# Antibody mutations at the surface of a Herbidospora GAF domain

An arginine stood apart as the only loop residue in a binding site otherwise built from strands and helices. The target was a GAF domain-containing protein from Herbidospora, and the binder was an antibody Fv. All structures were computational predictions, and each mutation's effect was calculated at the modelled interface rather than measured.

Target sequence: MSGPGVEFLLANVLQGVADLSGVDGAALRLLDDTDRLRMVGATDEDGWVLERAGCSALSVPLIEGREVIGELTLYTHERHEWSRSEVEKGARLGELVVVALEAMAGGRTESSASGQVR

Starting antibody: VH: QVQLVQSGAEVKKPGSSVKVSCKASGGTLSRYPISWVRQAPGQGLEWMGGILPVFGILNYAQKFQGRVTITADESTSTAYMELSSLRSEDTAVYYCARGSPIAAASSAWLFAALDIWGQGTTVTVSS VL: QSALTQPASVSASPGQSITISCTGTSSDVGYFDFVSWYQQHPGKAPKLLIFDVSTRPSGVSHRFSGSKSGNTASLTISGLQAEDEADYYCSSIDDSDRLVFGTGTKVTVL

The two are predicted to dock like this:
Amino acid sequence: MSGPGVEFLLANVLQGVADLSGVDGAALRLLDDTDRLRMVGATDEDGWVLERAGCSALSVPLIEGREVIGELTLYTHERHEWSRSEVEKGARLGELVVVALEAMAGGRTESSASGQVR
Amino acid sequence: QVQLVQSGAEVKKPGSSVKVSCKASGGTLSRYPISWVRQAPGQGLEWMGGILPVFGILNYAQKFQGRVTITADESTSTAYMELSSLRSEDTAVYYCARGSPIAAASSAWLFAALDIWGQGTTVTVSS
Amino acid sequence: QSALTQPASVSASPGQSITISCTGTSSDVGYFDFVSWYQQHPGKAPKLLIFDVSTRPSGVSHRFSGSKSGNTASLTISGLQAEDEADYYCSSIDDSDRLVFGTGTKVTVL
């Protein structure tokens, strides 16, 4: 599963996450083999400037098993204080993003009979 | 298997600062929360704060806000805790501990379970 | 940021079962399932026994079990052995979303 189809599906997933969260955008970063976060998608160019003053962002660690595999960032273009319920919703959307990523990759953990999503 | 090895014991005067190091061997700190927990003689465990280095996430206990600074150097797999304006009440064993992330989006909740602990560093503050 | 309440001490004879309570509020222990339990022998670092209320890490004896009801979590040690003599701490996330430990329980094996 590679090329333009995967990029289109990822963009649609992130846009759906942003819409369901009621935020201005979403960005996805995944850890590579050297433990560095690499941007793999964002709903718009503002996902590339999250460090700029004036934006508020919620960092949603993406977890598979008991390991961090990436980060979903939900952001607004204005100051925003994140409530517990918004944080809980973000975590739940992060779980769905992990499921979606696994489906796009067509893979599972290498375990035979127990190779499944956690 | 990952081990956390801390710097040696320190004896300090009141008003000074201490910086304790915590080096991971056999693994990395980058994608794991690292907490600092202290224990005064005969007392219980007290969480001071923590860091998740890959995201740059920091969380400090309110009691230590303004006196504690927690950092990490990913290139050397080492976390640091610096406590300033030391008082005799700061005499304690200071532990670093690695957490396992859990499926909660709050940065504070990443520190909920501490599965690997350093050996502890005794800091004595005396006049 | 009040500590979670534990009994100061519990004692029993070898082979018996004991239960250690850990009482918080609806904003911490009662809010999420982020309760952990730690064992600490004298002069040693704590060791994780239970996380997520009832999950045992690999290598932890099945004699240790955890549960929660309302605002109170419980650690049960069945088949008490001499090696179980130690201090035990619970932990949770408090109402400011920070880690908080219980007051600690000294377990004595008679």
């Amino acid at each position: 599963m590679s090329g333009p189809g995967v990029e289109f599906l990822l963009a649609n997933v992130l846009q759906g996450v942003a819409d369901l969260s009621g935020v201005d955008g979403a960005a996805l970063r995944l850890l590579d083999d050297t433990d560095r976060l690499r941007m793999v998608g964002a709903t718009d160019e503002d996902g590339w400037v999250l460090e700029r003053a004036g934006c508020s962002a919620l960092s949603v660690p993406l977890i598979e098993g008991r390991e961090v595999i990436g980060e979903l960032t939900l952001y607004t273009h204005e100051r925003h204080e994140w409530s517990r319920s918004e944080v809980e919703k973000g975590a739940r959307l992060g779980e769905l993003v992990v499921v979606a990523l696994e489906a796009m990759a067509g893979g599972r953990t290498e375990s035979s009979a127990s190779g499944q999503v956690r | 298997q990952v081990q956390l090895v801390q710097s040696g014991a320190e004896v300090k005067k009141p008003g000074s600062s201490v910086k304790v190091s915590c080096k991971a061997s056999g693994g990395t700190l980058s994608r794991y929360p690292i907490s600092w927990v202290r224990q005064a003689p005969g007392q219980g465990l007290e969480w001071m704060g923590g860091i998740l280095p890959v995201f740059g996430i920091l969380n400090y206990a309110q009691k230590f806000q303004g006196r504690v600074t927690i950092t990490a150097d990913e290139s050397t797999s080492t976390a640091y805790m610096e406590l300033s304006s030391l008082r005799s009440e700061d005499t304690a064993v200071y532990y670093c501990a690695r957490g396992s992330p859990i499926a909660a989006a709050s940065s504070a909740w990443l520190f909920a379970a501490l599965d690997i602990w350093g050996q502890g560093t005794t800091v004595t503050v005396s006049s | 940021q009040s500590a979670l309440t534990q009994p100061a001490s519990v004692s029993a004879s070898p082979g018996q079962s004991i239960t250690i309570s850990c009482t918080g509020t609806s904003s911490d222990v009662g809010y999420f399932d982020f309760v952990s339990w730690y064992q600490q022998h004298p002069g040693k670092a704590p060791k994780l026994l239970i996380f997520d209320v009832s999950t045992r890490p690999s290598g932890v004896s099945h004699r240790f079990s955890g549960s929660k009801s309302g605002n109170t979590a419980s650690l049960t040690i069945s088949g008490l052995q001499a090696e179980d003599e130690a201090d035990y701490y619970c932990s949770s996330i408090d109402d400011s979303d920070r880690l908080v430990f219980g007051t600690g329980t000294k377990v004595t094996v008679l």

Numbering runs sequentially along each chain. Each variant was compared with the parent sequence, the best design up to that point.

The loop arginine, target Arg66, lay between Ile63 and Val68, near Pro61 and the acidic Glu67. In the starting model, heavy-chain Phe55 rested against target Leu37, Pro61, Val68 and Glu71, while heavy-chain Arg31 formed a salt bridge with target Asp35.

## Variant 1

Heavy-chain Tyr32 to Leu and Pro101 to Ser together decreased predicted affinity. In the parent sequence, Tyr32 hydrogen-bonded to target Glu67, and Pro101 lay against target Ile63 and Val68. Leucine lacks the hydroxyl and serine the rigid nonpolar ring, so either loss may have mattered. The variant could not be placed reliably and was dropped.

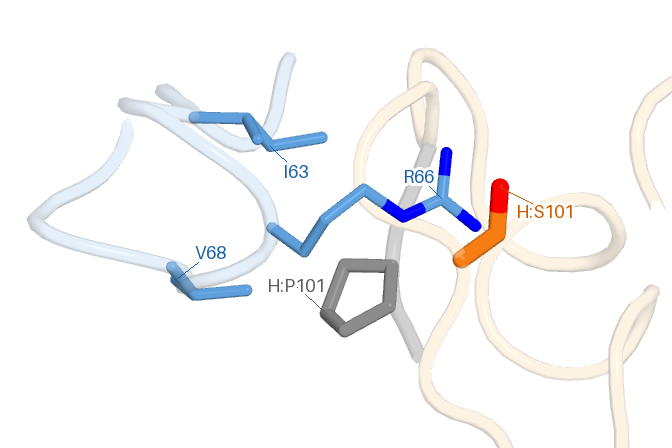
Heavy-chain Pro101 to Ser, overlaid on the parent pose near target Ile63, Arg66 and Val68, with the old side chain gray, the new one orange and target residues blue. Only one of the repeated predictions is pictured each time, with dashes for its possible hydrogen bonds; the text goes by what most predictions agree on, which may be fewer bonds.

## Variant 2

Heavy-chain Ser107 to Ile, with light-chain Gly30 to Asn, was predicted to stabilize the complex. Ser107 had made no persistent contact, whereas isoleucine reached target Pro61, plausibly burying nonpolar surface. Neither residue at light-chain position 30 steadily engaged the target. The backbone of light-chain Asp95 gained a hydrogen bond to target Arg84, while light-chain Tyr31 lost one to target Glu88. Both mutations entered the parent sequence.

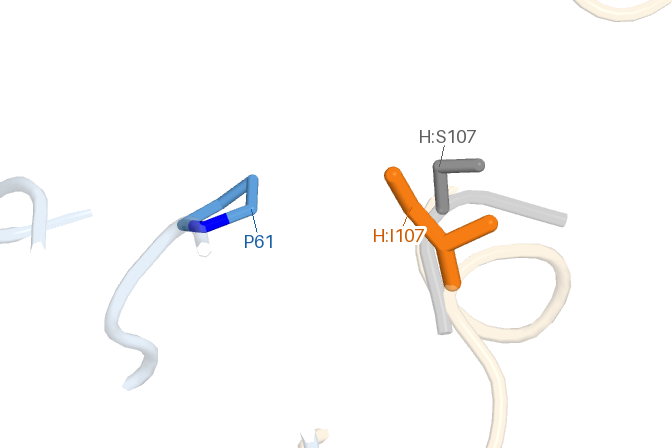
Heavy-chain Ser107 to Ile beside target Pro61, with the parent overlaid on the new pose.

## Variant 3

For heavy-chain Ser100 to Asp and Ser106 to Thr, the predicted effect was negative. Ser100 had hydrogen-bonded to target Arg66, and Ser106 only grazed target Ala91. Aspartate might seem a natural partner for arginine, but it could also repel neighbouring target Glu67. No dependable pose emerged to test this idea, and the pair was discarded.

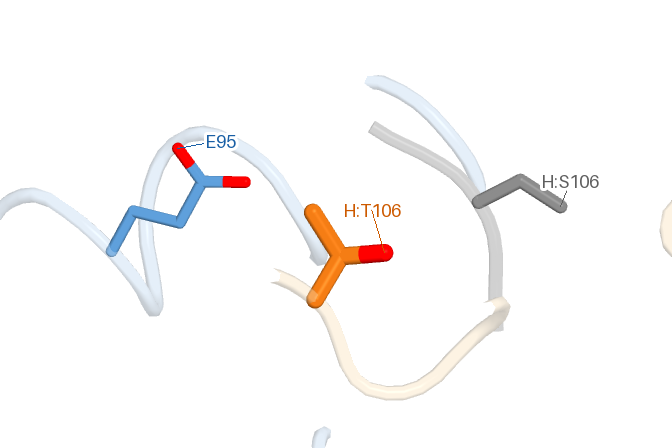
Heavy-chain Ser106 to Thr near target Glu95, overlaid on the parent pose.

## Variant 4

Predicted affinity fell sharply with heavy-chain Pro101 to Gly and Leu110 to Val. Pro101 had covered target Ile63 and Arg66, and Leu110 target Pro61 and Ile63. Both replacements removed nonpolar bulk from the same patch, and glycine may also have loosened CDR-H3. The binding geometry became uncertain, and neither mutation was kept.

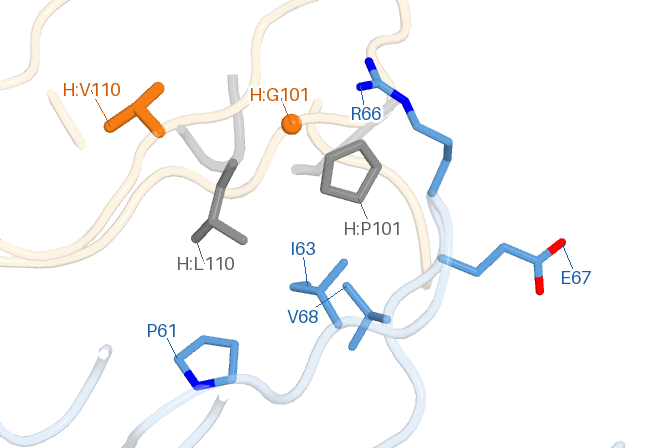
Heavy-chain Pro101 to Gly and Leu110 to Val, overlaid on the parent pose by target Pro61, Ile63, Arg66 and Val68.

## Variant 5

Heavy-chain Arg31 to Asn and Ala103 to Ile were predicted to destabilize the complex strongly. Arg31 had lain against target Leu31, hydrogen-bonded to the Asp32 backbone and paired with Asp35, a role for which asparagine lacks both reach and charge. Isoleucine may also have crowded target Ile63 and Glu95, where Ala103 had fitted. The variant gave no reliable pose and was set aside.

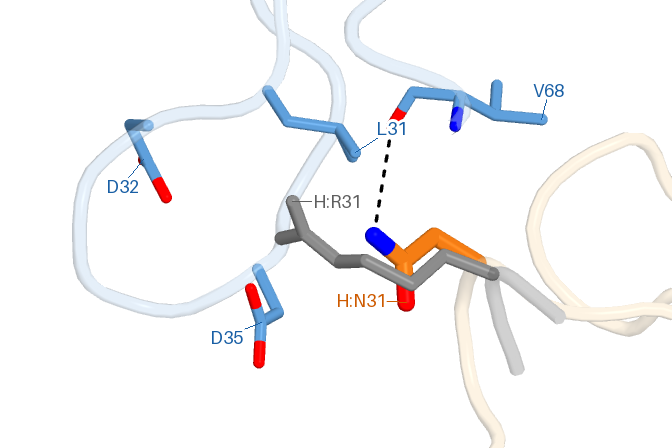
Heavy-chain Arg31 to Asn with target Leu31, Asp32, Asp35 and Val68.

## Variant 6

Combining heavy-chain Ile57 to Thr and Ser106 to Gln with light-chain Phe32 to Tyr lowered predicted affinity. Threonine gave up the contact of Ile57 with target Pro61. Gln106 reached target Val87, and light-chain Tyr32 brushed target Arg84, but salt bridges from light-chain Asp52 to target Arg66 and light-chain Asp97 to target Arg84 disappeared. The losses apparently outweighed the gains, and the parent sequence stood.

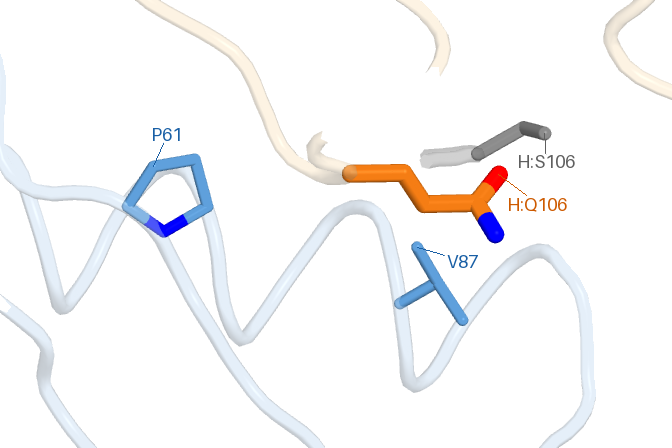
Heavy-chain Ser106 to Gln near target Pro61 and Val87, with the parent overlaid on the new pose.

## Variant 7

Heavy-chain Ser30 to Asp plus Phe55 to Trp had a strongly negative predicted effect. Ser30 had rested against target Asp35, where another carboxylate would probably be repelled. Tryptophan may have been too large for the space Phe55 filled among target Leu37, Pro61, Val68 and Glu71. With no trustworthy pose, both explanations remained tentative, and the pair was rejected.

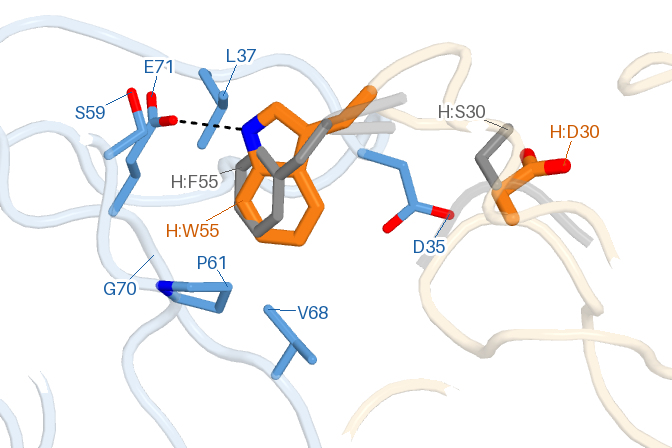
Heavy-chain Phe55 to Trp and Ser30 to Asp with target Asp35, Leu37, Pro61, Val68 and Glu71.

## Variant 8

With heavy-chain Pro53 to Arg and Ser106 to Gln, predicted affinity increased. The longer glutamine lay against target Leu58 and Val87, while position 53 made no steady contact before or after. The pose shifted: heavy-chain Ser30 gained a hydrogen bond to target Asp35, and heavy-chain Arg31 settled against target Asp35 and Glu67. Heavy-chain Phe55 left target Pro61, and light-chain Phe51 and Asp52 released target Arg66.

Both mutations were retained. Gln106 had also appeared in variant 6, so its value could not be separated from that of its partners.

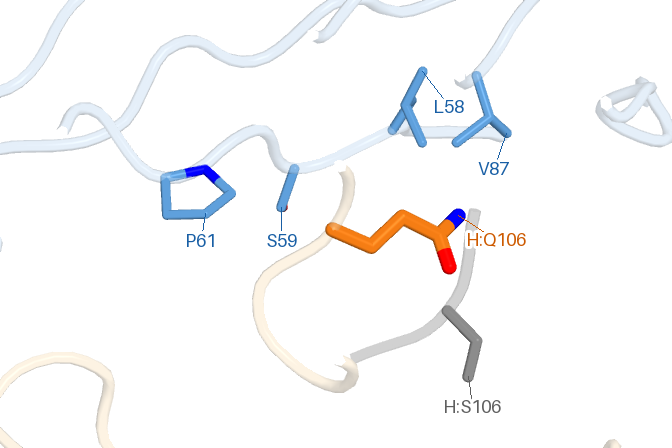
Heavy-chain Ser106 to Gln near target Leu58 and Val87, with the parent overlaid on the new pose.

## Variant 9

The predicted effect of heavy-chain Ile102 to Val and Ala105 to Gly, with light-chain Phe32 to Tyr, was positive. Glycine traded alanine's packing on target Val87 for glancing contacts along Leu58 to Pro61 and with Val87 and Ala91. Position 102 moved from grazing target Arg66 to grazing Ile63, and light-chain position 32 remained without a steady contact. Heavy-chain Ala103 gained packing against target Glu95, suggesting that the trimmed loop sat closer. All three mutations were carried forward.

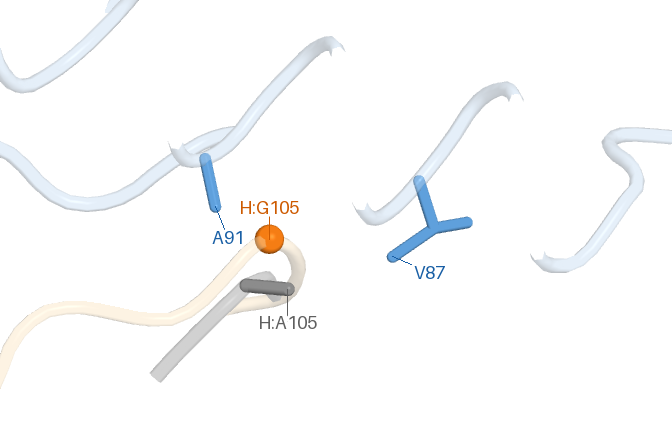
Heavy-chain Ala105 to Gly beside target Val87 and Ala91.

## Variant 10

Heavy-chain Asp115 to Glu and light-chain Ile93 to Leu raised predicted affinity. Glutamate preserved the salt bridge to target Arg66, while light-chain position 93 had no lasting contact in either form. Heavy-chain Trp109 gained packing on target Glu88 and heavy-chain Leu110 on target Ile63, although heavy-chain Gln106 lost target Leu58. The longer acid may have let CDR-H3 resettle, but the contacts gave no clear cause. This variant became the parent sequence.

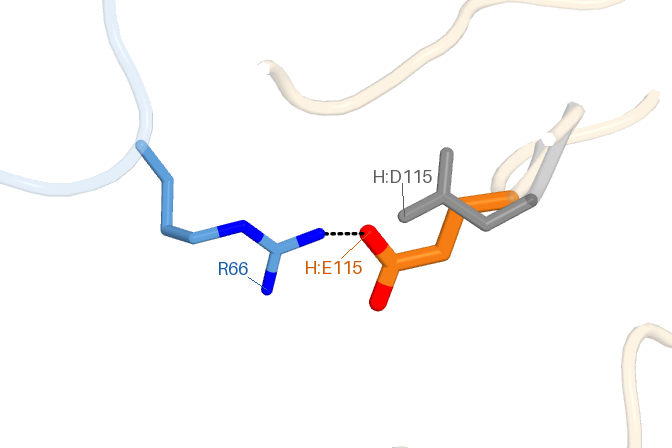
Heavy-chain Asp115 to Glu with target Arg66.

## Variant 11

Marked destabilization was predicted for heavy-chain Phe55 to His with Ala104 to Leu. In the current parent sequence, Phe55 contacted target Leu37, Pro61, Val68, Gly70 and Glu71, a largely nonpolar surface probably less suited to histidine. Ala104 had just skimmed target Val60, Pro61 and Ala91, where leucine may not have fitted. The model yielded no convincing placement, and both mutations were dropped.

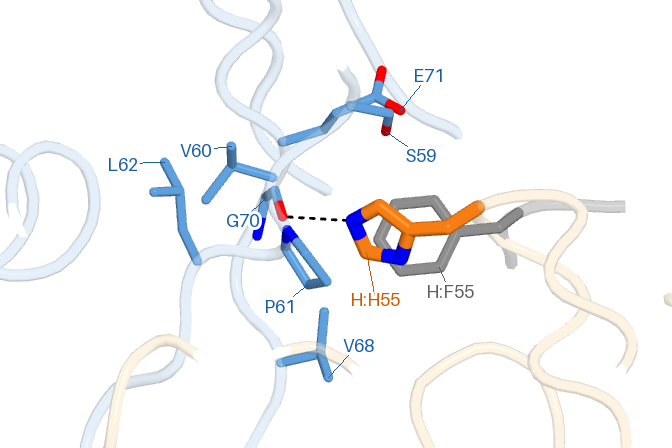
Heavy-chain Phe55 to His with target Pro61, Val68, Gly70 and Glu71.

## Variant 12

Heavy-chain Ala103 to Lys and light-chain Thr55 to Lys reduced predicted affinity. Despite its complementary charge, Lys103 formed no salt bridge with target Glu95, only brushing it and Ile63. Heavy-chain Leu110 also lost target Ile63, and light-chain position 55 had no steady contact either way. Close fit seemed to matter more than charge here, and the parent sequence was kept.

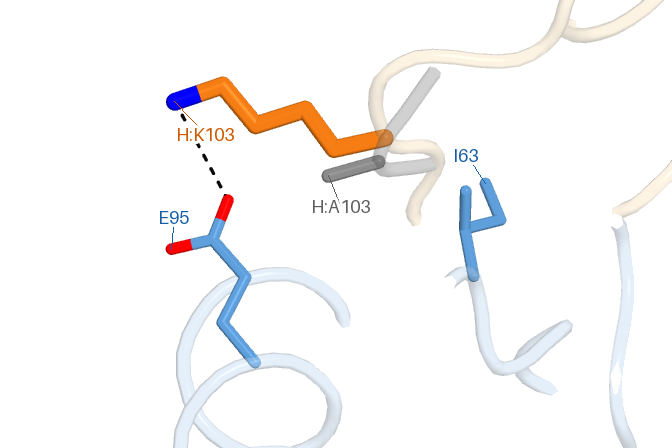
Heavy-chain Ala103 to Lys near target Ile63 and Glu95.

## Variant 13

Heavy-chain Ser100 to Gly and Pro101 to Glu, together with light-chain Asn30 to Arg, greatly decreased predicted affinity. Ser100 and Pro101 had held target Arg66 through packing and backbone hydrogen bonds, which a more flexible loop might not maintain. Glutamate also brought charge toward target Ile63 and Val68, while arginine risked repelling target Arg84, which Asn30 had grazed. The pose was unresolved, and the variant was abandoned.

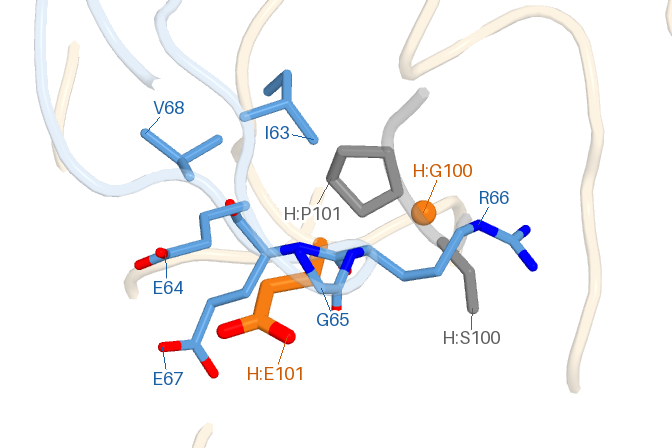
Heavy-chain Pro101 to Glu and Ser100 to Gly, overlaid on the parent pose along target Ile63 to Val68.

## Variant 14

For heavy-chain Arg31 to His and Ala103 to Thr, the predicted effect was large and negative. Histidine still touched target Leu31 and hydrogen-bonded to Asp35, but arginine's salt bridges to Asp35 and Glu67 and its bond to the Asp32 backbone were gone. Thr103 made only marginal contact with target Glu95. Several heavy-chain contacts rearranged, including losses at Trp109 and Leu110. The missing charge was a plausible cause, and neither mutation was adopted.

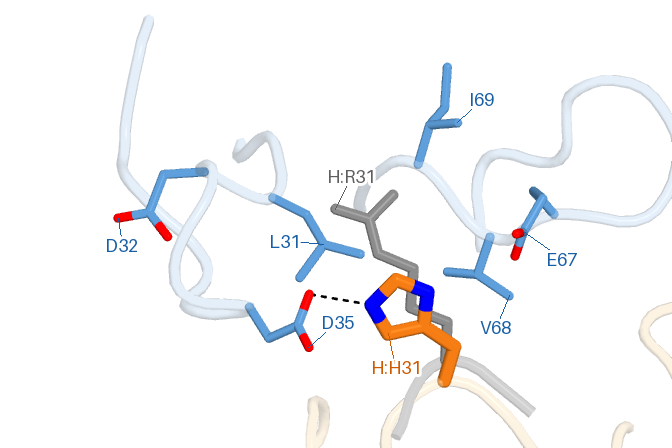
Heavy-chain Arg31 to His with target Leu31, Asp32, Asp35 and Glu67.

## Variant 15

Heavy-chain Phe55 to Leu and Trp109 to Tyr were predicted to destabilize the complex substantially. Leucine kept most of phenylalanine's neighbours but missed target Gly70, and tyrosine lost the packing of Trp109 on target Val87 and Glu88. Heavy-chain Arg31 released target Glu67, and heavy-chain Ala103 left target Glu95, though light-chain Asp97 regained its bridge to target Arg84. The smaller side chains probably filled the interface less well, and the parent sequence remained.

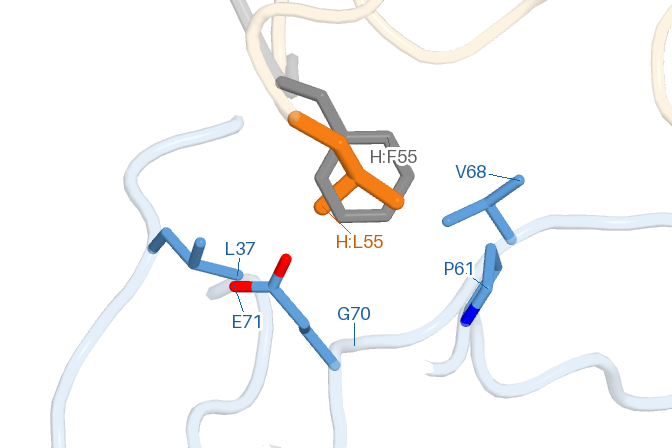
Heavy-chain Phe55 to Leu with target Leu37, Pro61, Val68, Gly70 and Glu71.

## What the predictions favored

Variant 10 was the best design, combining the mutations of variants 2, 8, 9 and 10. Its predicted affinity was far above that of the starting antibody, and its interface was modelled with confidence.

Final antibody: VH: QVQLVQSGAEVKKPGSSVKVSCKASGGTLSRYPISWVRQAPGQGLEWMGGILRVFGILNYAQKFQGRVTITADESTSTAYMELSSLRSEDTAVYYCARGSPVAAGQIAWLFAALEIWGQGTTVTVSS VL: QSALTQPASVSASPGQSITISCTGTSSDVNYYDFVSWYQQHPGKAPKLLIFDVSTRPSGVSHRFSGSKSGNTASLTISGLQAEDEADYYCSSLDDSDRLVFGTGTKVTVL

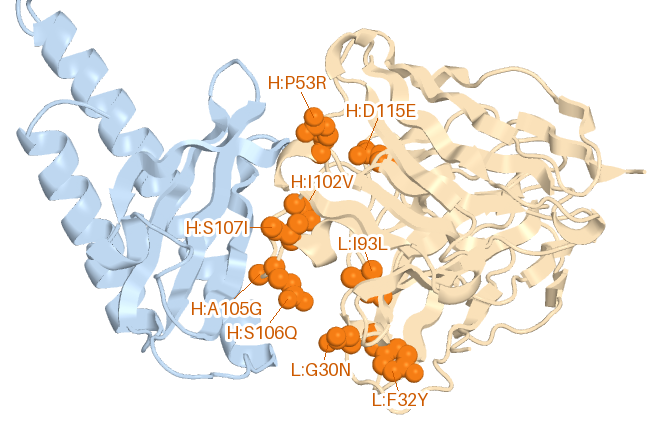
The final complex, with the target pale blue, the antibody pale orange and side chains that differ from the start as orange spheres.

Because mutations were always combined, preferences at single positions remained inferences. The predictions favored a long cation at heavy-chain position 31, between target Asp35 and Glu67, with heavy-chain Ser30 and Tyr32 supplying hydrogen bonds. Target Arg66 was best met by heavy-chain Ser100 and Pro101, an acid at heavy-chain position 115 providing the salt bridge. Light-chain Asp33 paired with target Arg84, although it lay close to the like-charged target Glu88.

The strand surface around target Pro61, Ile63 and Val68 suited nonpolar side chains, namely heavy-chain Phe55, Pro101, Ile107 and Leu110. Along the target helix, the models favored heavy-chain Gln106 and the broad ring of Trp109 near target Val87, with small residues at heavy-chain positions 103 to 105.

The predictions argued against replacing heavy-chain Arg31, Phe55 or Pro101, shrinking Trp109 or Leu110, enlarging Ala103 or Ala104, and introducing acids at heavy-chain positions 30, 100 or 101.